# Reading a nanobody's interface with a fungal ubiquitin-like protein

Our target is a ubiquitin-like domain-containing protein from Glomeromycetes fungi, possibly just one domain of it. The site combines hydrophobic side chains on its strands with aromatic, aliphatic and polar residues in the surrounding loops.

Target sequence: MANITLKCLIIPSGQFNGLSQNNLTLIITLPRNGAVTTLQTAIQNQLGPPYNNIPLDIRQVYYPGSVDEKRMQPQALISAYFEGDPPTDLYHVVASPIPPPSY

Starting nanobody: EVQLVESGGGLVQPGGSLRLSCAASGYTSGILKTGWYRQAPGKGREFVAAIFFLGITDYADSVKGRFTISRDNSKNTVYLQMNSLRAEDTAVYYCAASTDPGFTYGYWGQGTQVTVSS

Backbone model:
């Protein structure tokens, strides 16, 4: 199966406000036929404790080339959002923490 | 280069409301994050709220539920709606902007005074 390499920008909001400014860019390589939940897990694993169990809102982007964004559905395949290899000089994904539920 | 100008500060009674504005000019299309900070006399500068380029917002615990940050892209202006104001909200409020994916603030306004007093 072909892999895809995605440049991910982490939004240091909410539970991620303790992340180092140097650790907000992640490079993730995974199978193109993986679900978006697999991308979430890969991002969480690379962030590591204590951030690795925080649910993510994941959005497709082509930043800074475009301000457009599209939420990536957890059960969808990564290949549904990316044809071919995306440009290496752009961010392809933005991930932000989903806030915990209120009581 | 980005320039930021705050406005909307003033004197208000406890429980009152103010809306602060942060008008941006220059290279506004490159702004990734706009934040509000405040500094009370004798204290360090304290985070209040931020809005990211995709509309994601973040708030200090002390202002959650009372303050709302928003953005009007047609005016290149970020707002801070401050409700249920308390004496401890008295400070000079600064806006700041980042054009860097590390979200480091490179640009600051001159500040606007907010005073909450009877």

Every structure and every effect on binding here comes from computational prediction, not from a laboratory experiment. Residues are numbered sequentially along each chain, not by an antibody scheme.

At the start, the binder's CDR1 loop sets L32 against target Y63. In CDR2, F52 covers target I11, P12 and S13, F53 meets target L9 and Y63, and L54 reaches target E69 and V94. Binder I56 rests on target I11, while binder D58 touches target S13 and hydrogen-bonds to the backbone of G14. In CDR3, P101 meets target Y91, and F103 lies over target L9, I11, P12 and L24.

Each round mutates the baseline, meaning the best design so far. Mutations are always in the binder.

## The patches around target Y63 and Q21

Q: Round 1. Suppose we introduce L32→W + I56→L. What happens to binding?

A: It is predicted to weaken. The tryptophan keeps target Y63 and adds L9, P64 and Y91, and the backbone of binder I31 gains a hydrogen bond to Y63. But L56 only grazes target I11, and binder D58 loses its bond to target G14. This round cannot separate the mutations, and neither is kept.

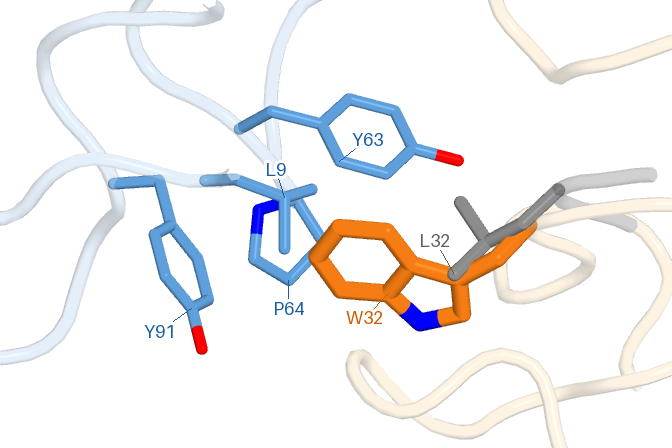
L32→W, with the old side chain gray, the new one orange, and target L9, Y63, P64 and Y91 blue. Dashes in these pictures mark polar contacts in a single prediction; the description keeps to bonds found in a majority of the models.

Q: Round 2. True or false: G102→I strengthens binding?

A: False; modelled binding gets weaker. The CDR3 glycine brushes target Q21 and L24, whereas isoleucine presses against Q21 and hydrogen-bonds to it through its own backbone. These added contacts do not explain the decline. Glycine stays.

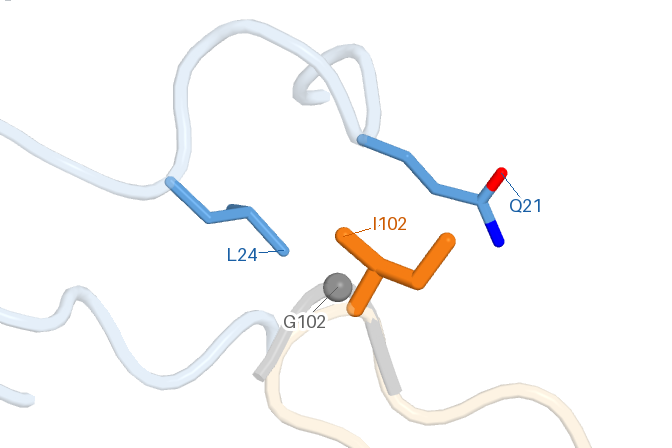
G102→I beside target Q21 and L24.

Q: Round 3. If we introduce L32→W alone, should we expect the binder to improve?

A: Yes, improvement is expected, and W32 joins the baseline. Leucine meets only target Y63, while the broad indole ring also spans L9, P64 and Y91, plausibly burying more nonpolar surface. Binder F53 picks up target V94 as well. By comparison, I56→L looks like the liability in round 1.

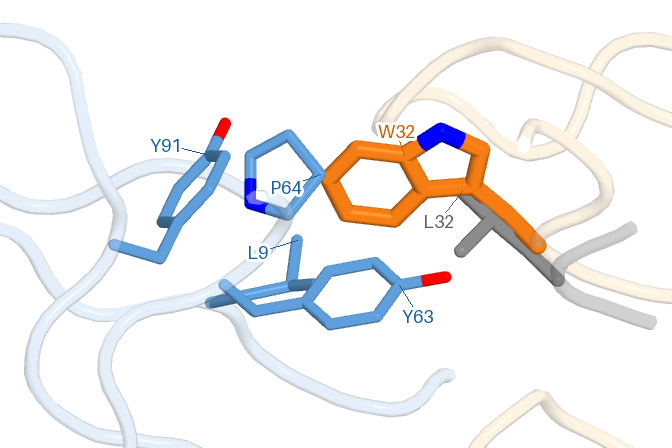
L32→W among target L9, Y63, P64 and Y91.

Q: Round 4. How does the F53→I variant bind compared with the baseline?

A: It is predicted to bind more tightly, so I53 is carried forward. This CDR2 position keeps target Y63 and trades L9 and V94 for I11. A compact, branched side chain may fit better now that binder W32 occupies the same patch.

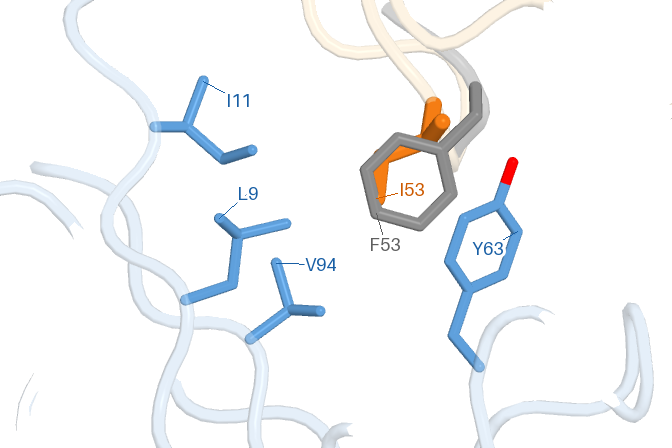
F53→I with target L9, I11, Y63 and V94.

Q: Round 5. Is binding lost or gained with I53→L + F103→M?

A: Predicted binding declines sharply, and the baseline stands. Beforehand, I53 touches target I11 and Y63, and F103 covers target L9, I11, P12 and L24. Afterwards, the binder cannot be placed reliably. Both replacements are hydrophobic, so shape probably matters, though we cannot tell at which position.

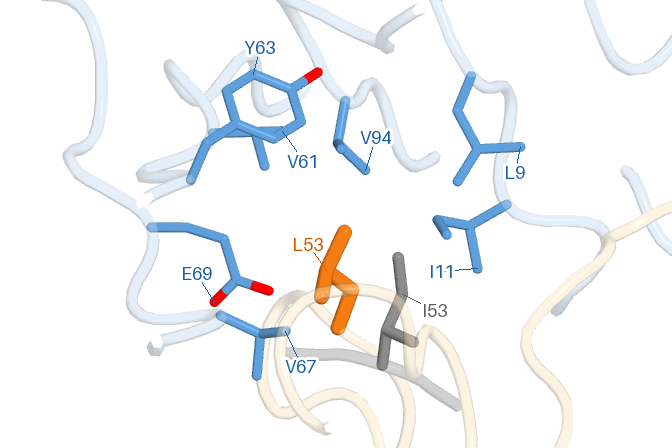
I53→L amid target residues including L9, I11, Y63 and V94.

Q: Round 6. Imagine a binder that differs from the baseline only by G30→E. How does its affinity compare?

A: Its computed affinity is lower, so we keep the baseline. Neither glycine nor glutamate makes lasting contact with the target from this CDR1 position, which leaves the drop unexplained.

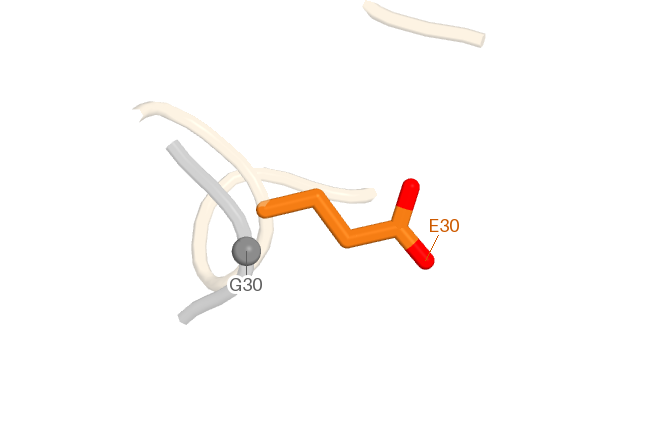
G30→E, with no target residue near enough to draw.

## CDR2 against the target's I11–G14 loop and V94 strand

Q: Round 7. Suppose we make F52→Y + I56→L. What becomes of binding?

A: It is predicted to weaken greatly, and both mutations are dropped. In the baseline, both positions lean on target I11, with F52 extending over P12 and S13. The variant has no dependable bound arrangement, and we cannot separate the added hydroxyl from the change at 56.

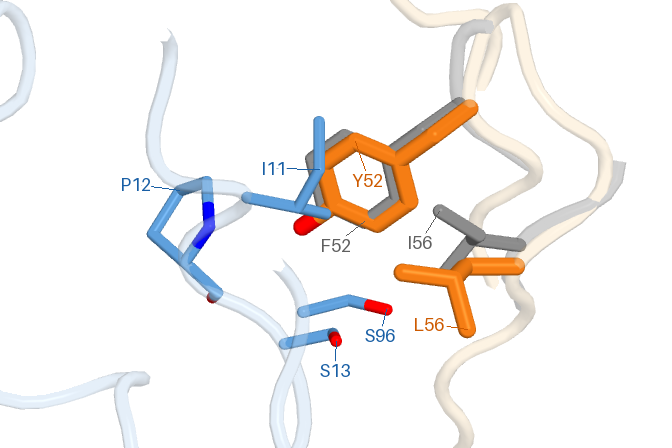
F52→Y + I56→L laid onto the baseline's pose, near target I11, P12, S13 and S96.

Q: Round 8. True or false: I56→L by itself tightens binding?

A: False; computed binding is far weaker, and I56 stays. Isoleucine rests on target I11, but with leucine the binder's placement becomes uncertain. The two are isomers, so branching next to the backbone may be what suits this spot, consistent with the loosened contact in round 1.

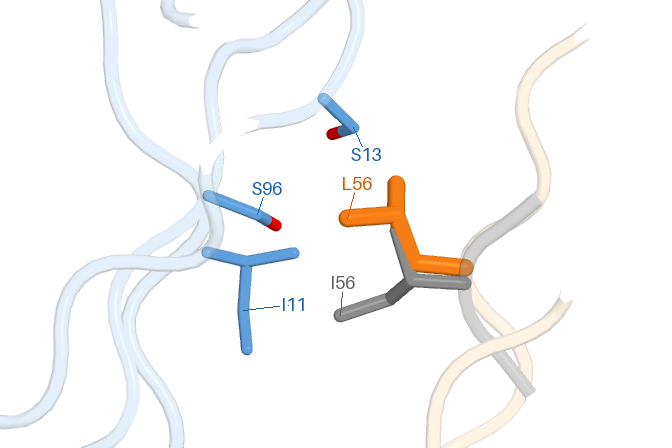
I56→L overlaid on the baseline's pose, beside target I11, S13 and S96.

Q: Round 9. Do we lose or gain binding with I31→Q + F52→L?

A: We lose a great deal in the prediction, so neither is kept. I31 only skims target Y63, while F52 covers target I11, P12 and S13. The variant yields no trustworthy complex. Removing the ring is a plausible cause, but the glutamine may contribute.

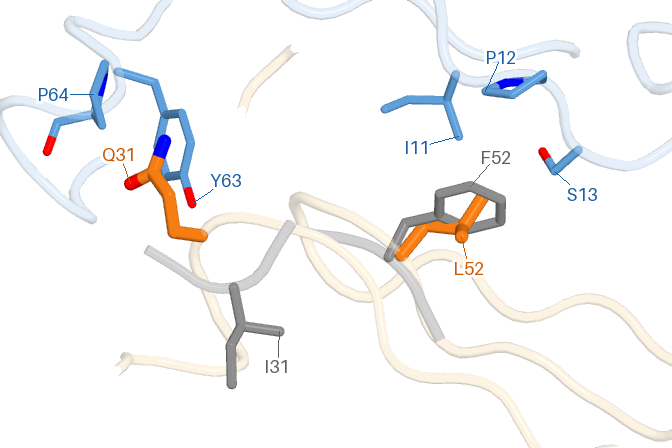
I31→Q + F52→L on the baseline's pose, with target I11, P12, S13, Y63 and P64.

Q: Round 10. If we introduce L54→V, should we expect improvement?

A: No, expect a steep decline; L54 remains. Leucine reaches target R59, E69 and V94, but the shorter valine keeps only V94. Binder W32 and I53 both lose target Y63, and I53 leaves target I11 for G65 and V67. Leucine's reach seems to help seat its neighbours too.

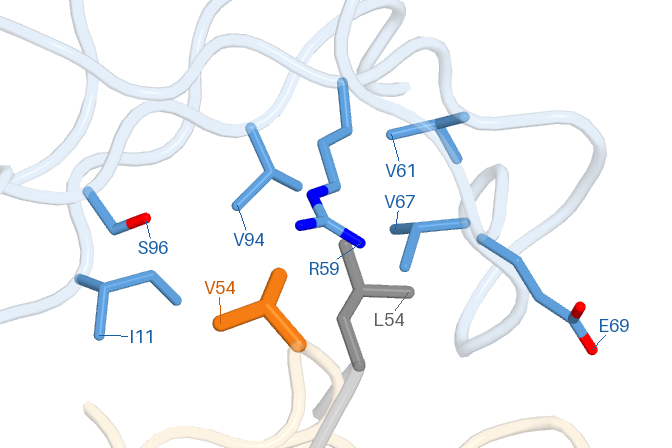
L54→V among target residues including R59, V67, E69 and V94.

Q: Round 11. How does W32→M + D58→Y bind relative to the baseline?

A: Far more weakly, by prediction, and the pair is discarded. It replaces both the ring lying on target L9, Y63, P64 and Y91 and the small acid beside target S13. No convincing bound structure emerges, and either mutation could be responsible.

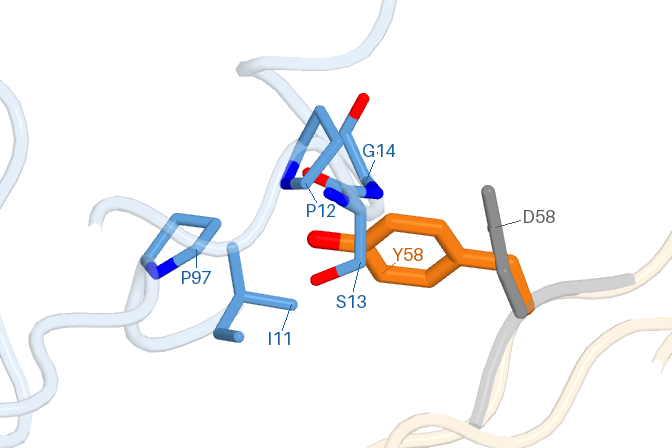
D58→Y superimposed on the baseline's pose, near target I11, P12, S13, G14 and P97.

Q: Round 12. Is binding lost, preserved or gained with D58→A?

A: Modelled binding falls steeply, so D58 stays. Aspartate sits against target S13 and, in the starting design, also bonds to the G14 backbone. Alanine leaves the binder without a settled position, suggesting that this loop needs a polar partner.

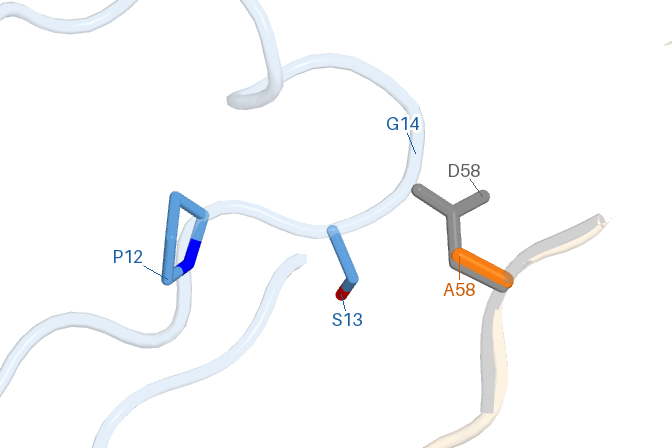
D58→A on the baseline's pose, beside target P12, S13 and G14.

Q: Round 13. Imagine that the only difference is D58→N. How does affinity compare?

A: Predicted affinity is far lower, and the baseline holds. Asparagine is polar and about the size of the aspartate touching target S13, yet the complex again becomes uncertain. Polarity alone therefore seems insufficient. The charged carboxylate, a good acceptor for backbone NH groups, may be what counts.

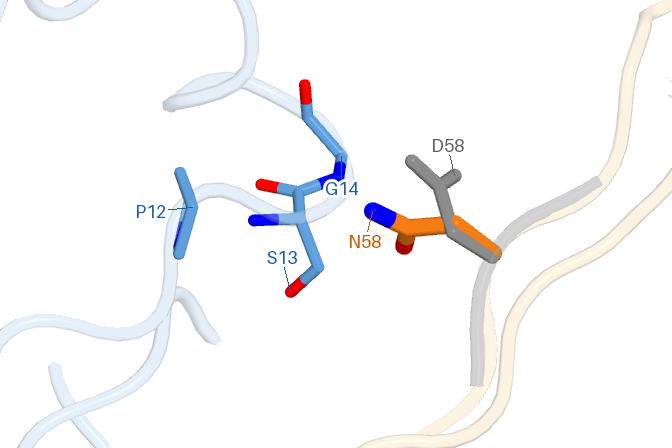
D58→N laid onto the baseline's pose, with target P12, S13 and G14.

Q: Round 14. Suppose we combine L54→V + G102→H. What happens to binding?

A: It is expected to weaken greatly, and neither is adopted. H102 gains packing and a backbone hydrogen bond with target Q21, which glycine only brushes. V54, however, loses target E69 and merely grazes R59 and V94. Binder W32 slips off target Y63 and Y91 toward G65, and binder I53 loses target I11. This echoes round 10, so valine could account for the decline.

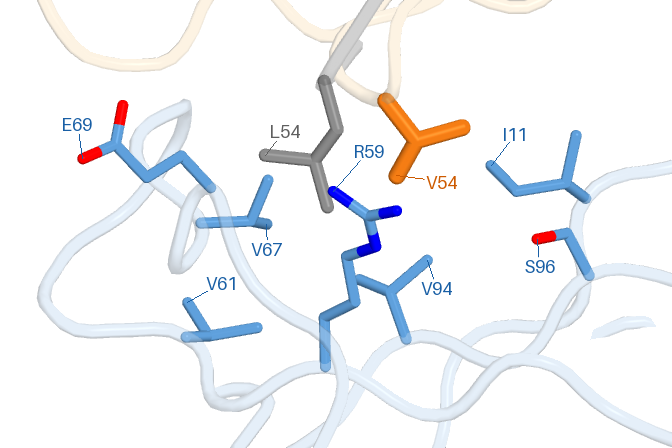
L54→V with target residues including I11, R59, E69, V94 and S96.

Q: Round 15. True or false: F52→T strengthens binding?

A: False; predicted binding is much weaker, and F52 stays. With threonine, the binder finds no reliable seat. A small, polar side chain probably cannot replace the ring across target I11, P12 and S13, particularly as proline pairs well with aromatic faces.

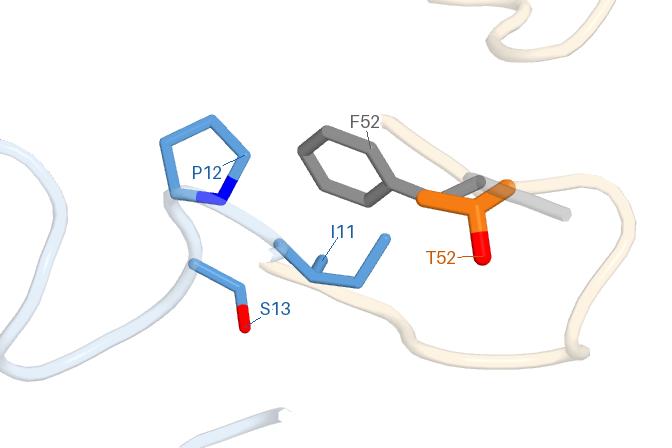
F52→T overlaid on the baseline's pose, against target I11, P12 and S13.

## The flanks at target Y63 and Q21

Q: Round 16. If we introduce G30→E + G102→D, should we expect a better binder?

A: Yes, improvement is expected, and both enter the baseline. Position 30, previously out of contact, now hydrogen-bonds to target Y63. D102 settles against target Q21, although binder I53 loses target I11. Since G30→E alone fares worse, the gain presumably comes from D102 or from the combination; D102 is never tested alone.

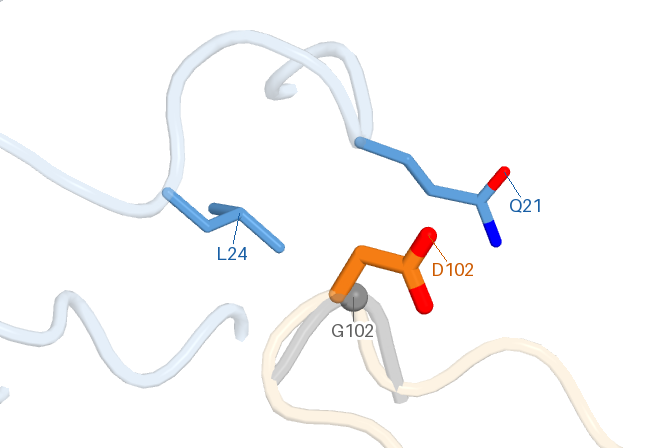
G102→D beside target Q21 and L24.

Q: Round 17. How does F52→Y + T104→A bind compared with the baseline?

A: It is computed to bind far more weakly, and is not kept. Alanine removes the CDR3 threonine that hydrogen-bonds to target Q21, while tyrosine adds a hydroxyl to the ring on target I11, P12 and S13. The new placement is too uncertain to read. Both Y52 variants fare badly, but each carries another mutation.

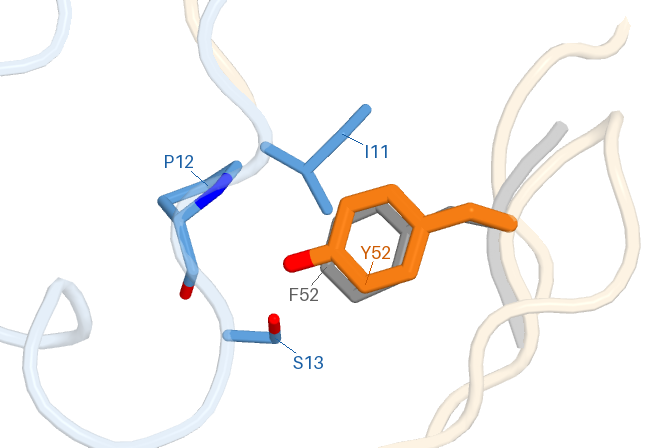
F52→Y on the baseline's pose, with target I11, P12 and S13.

## The whole interface

The best design carries G30→E + L32→W + F53→I + G102→D. It is predicted to bind far better than the starting nanobody, with a confidently modelled interface.

Final sequence: EVQLVESGGGLVQPGGSLRLSCAASGYTSEIWKTGWYRQAPGKGREFVAAIFILGITDYADSVKGRFTISRDNSKNTVYLQMNSLRAEDTAVYYCAASTDPDFTYGYWGQGTQVTVSS

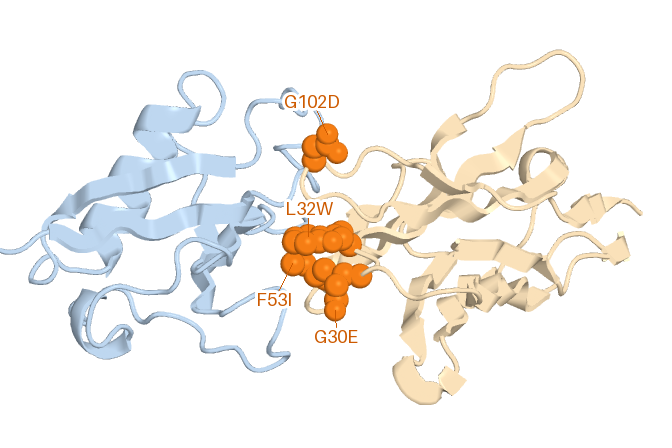
The final complex, with the target pale blue, the binder pale orange, and side chains that differ from the start as orange spheres.

So what does this target want? The predictions favor closely fitted hydrophobic side chains: tryptophan at binder position 32 over target L9, Y63, P64 and Y91, with isoleucine at 53 alongside. They also favor phenylalanine at 52 over target I11–S13, leucine at 54 reaching target R59, E69 and V94, and isoleucine at 56 against target I11. Binder P101 and F103 complete this surface, though neither is tested alone.

Among polar positions, the predictions favor aspartate at binder 58 beside target S13 and G14, and binder E30 and D102 together, facing target Y63 and Q21. Binder T104 also bonds to Q21, although its separate value is unknown.

They argue against shrinking 52 to threonine, shortening 54, removing the charge at 58, placing isoleucine at 102, or adding E30 alone. Above all, they discourage assuming that a similar side chain is a safe substitute in CDR2, where I56→L, L54→V and D58→N each carry a large predicted cost.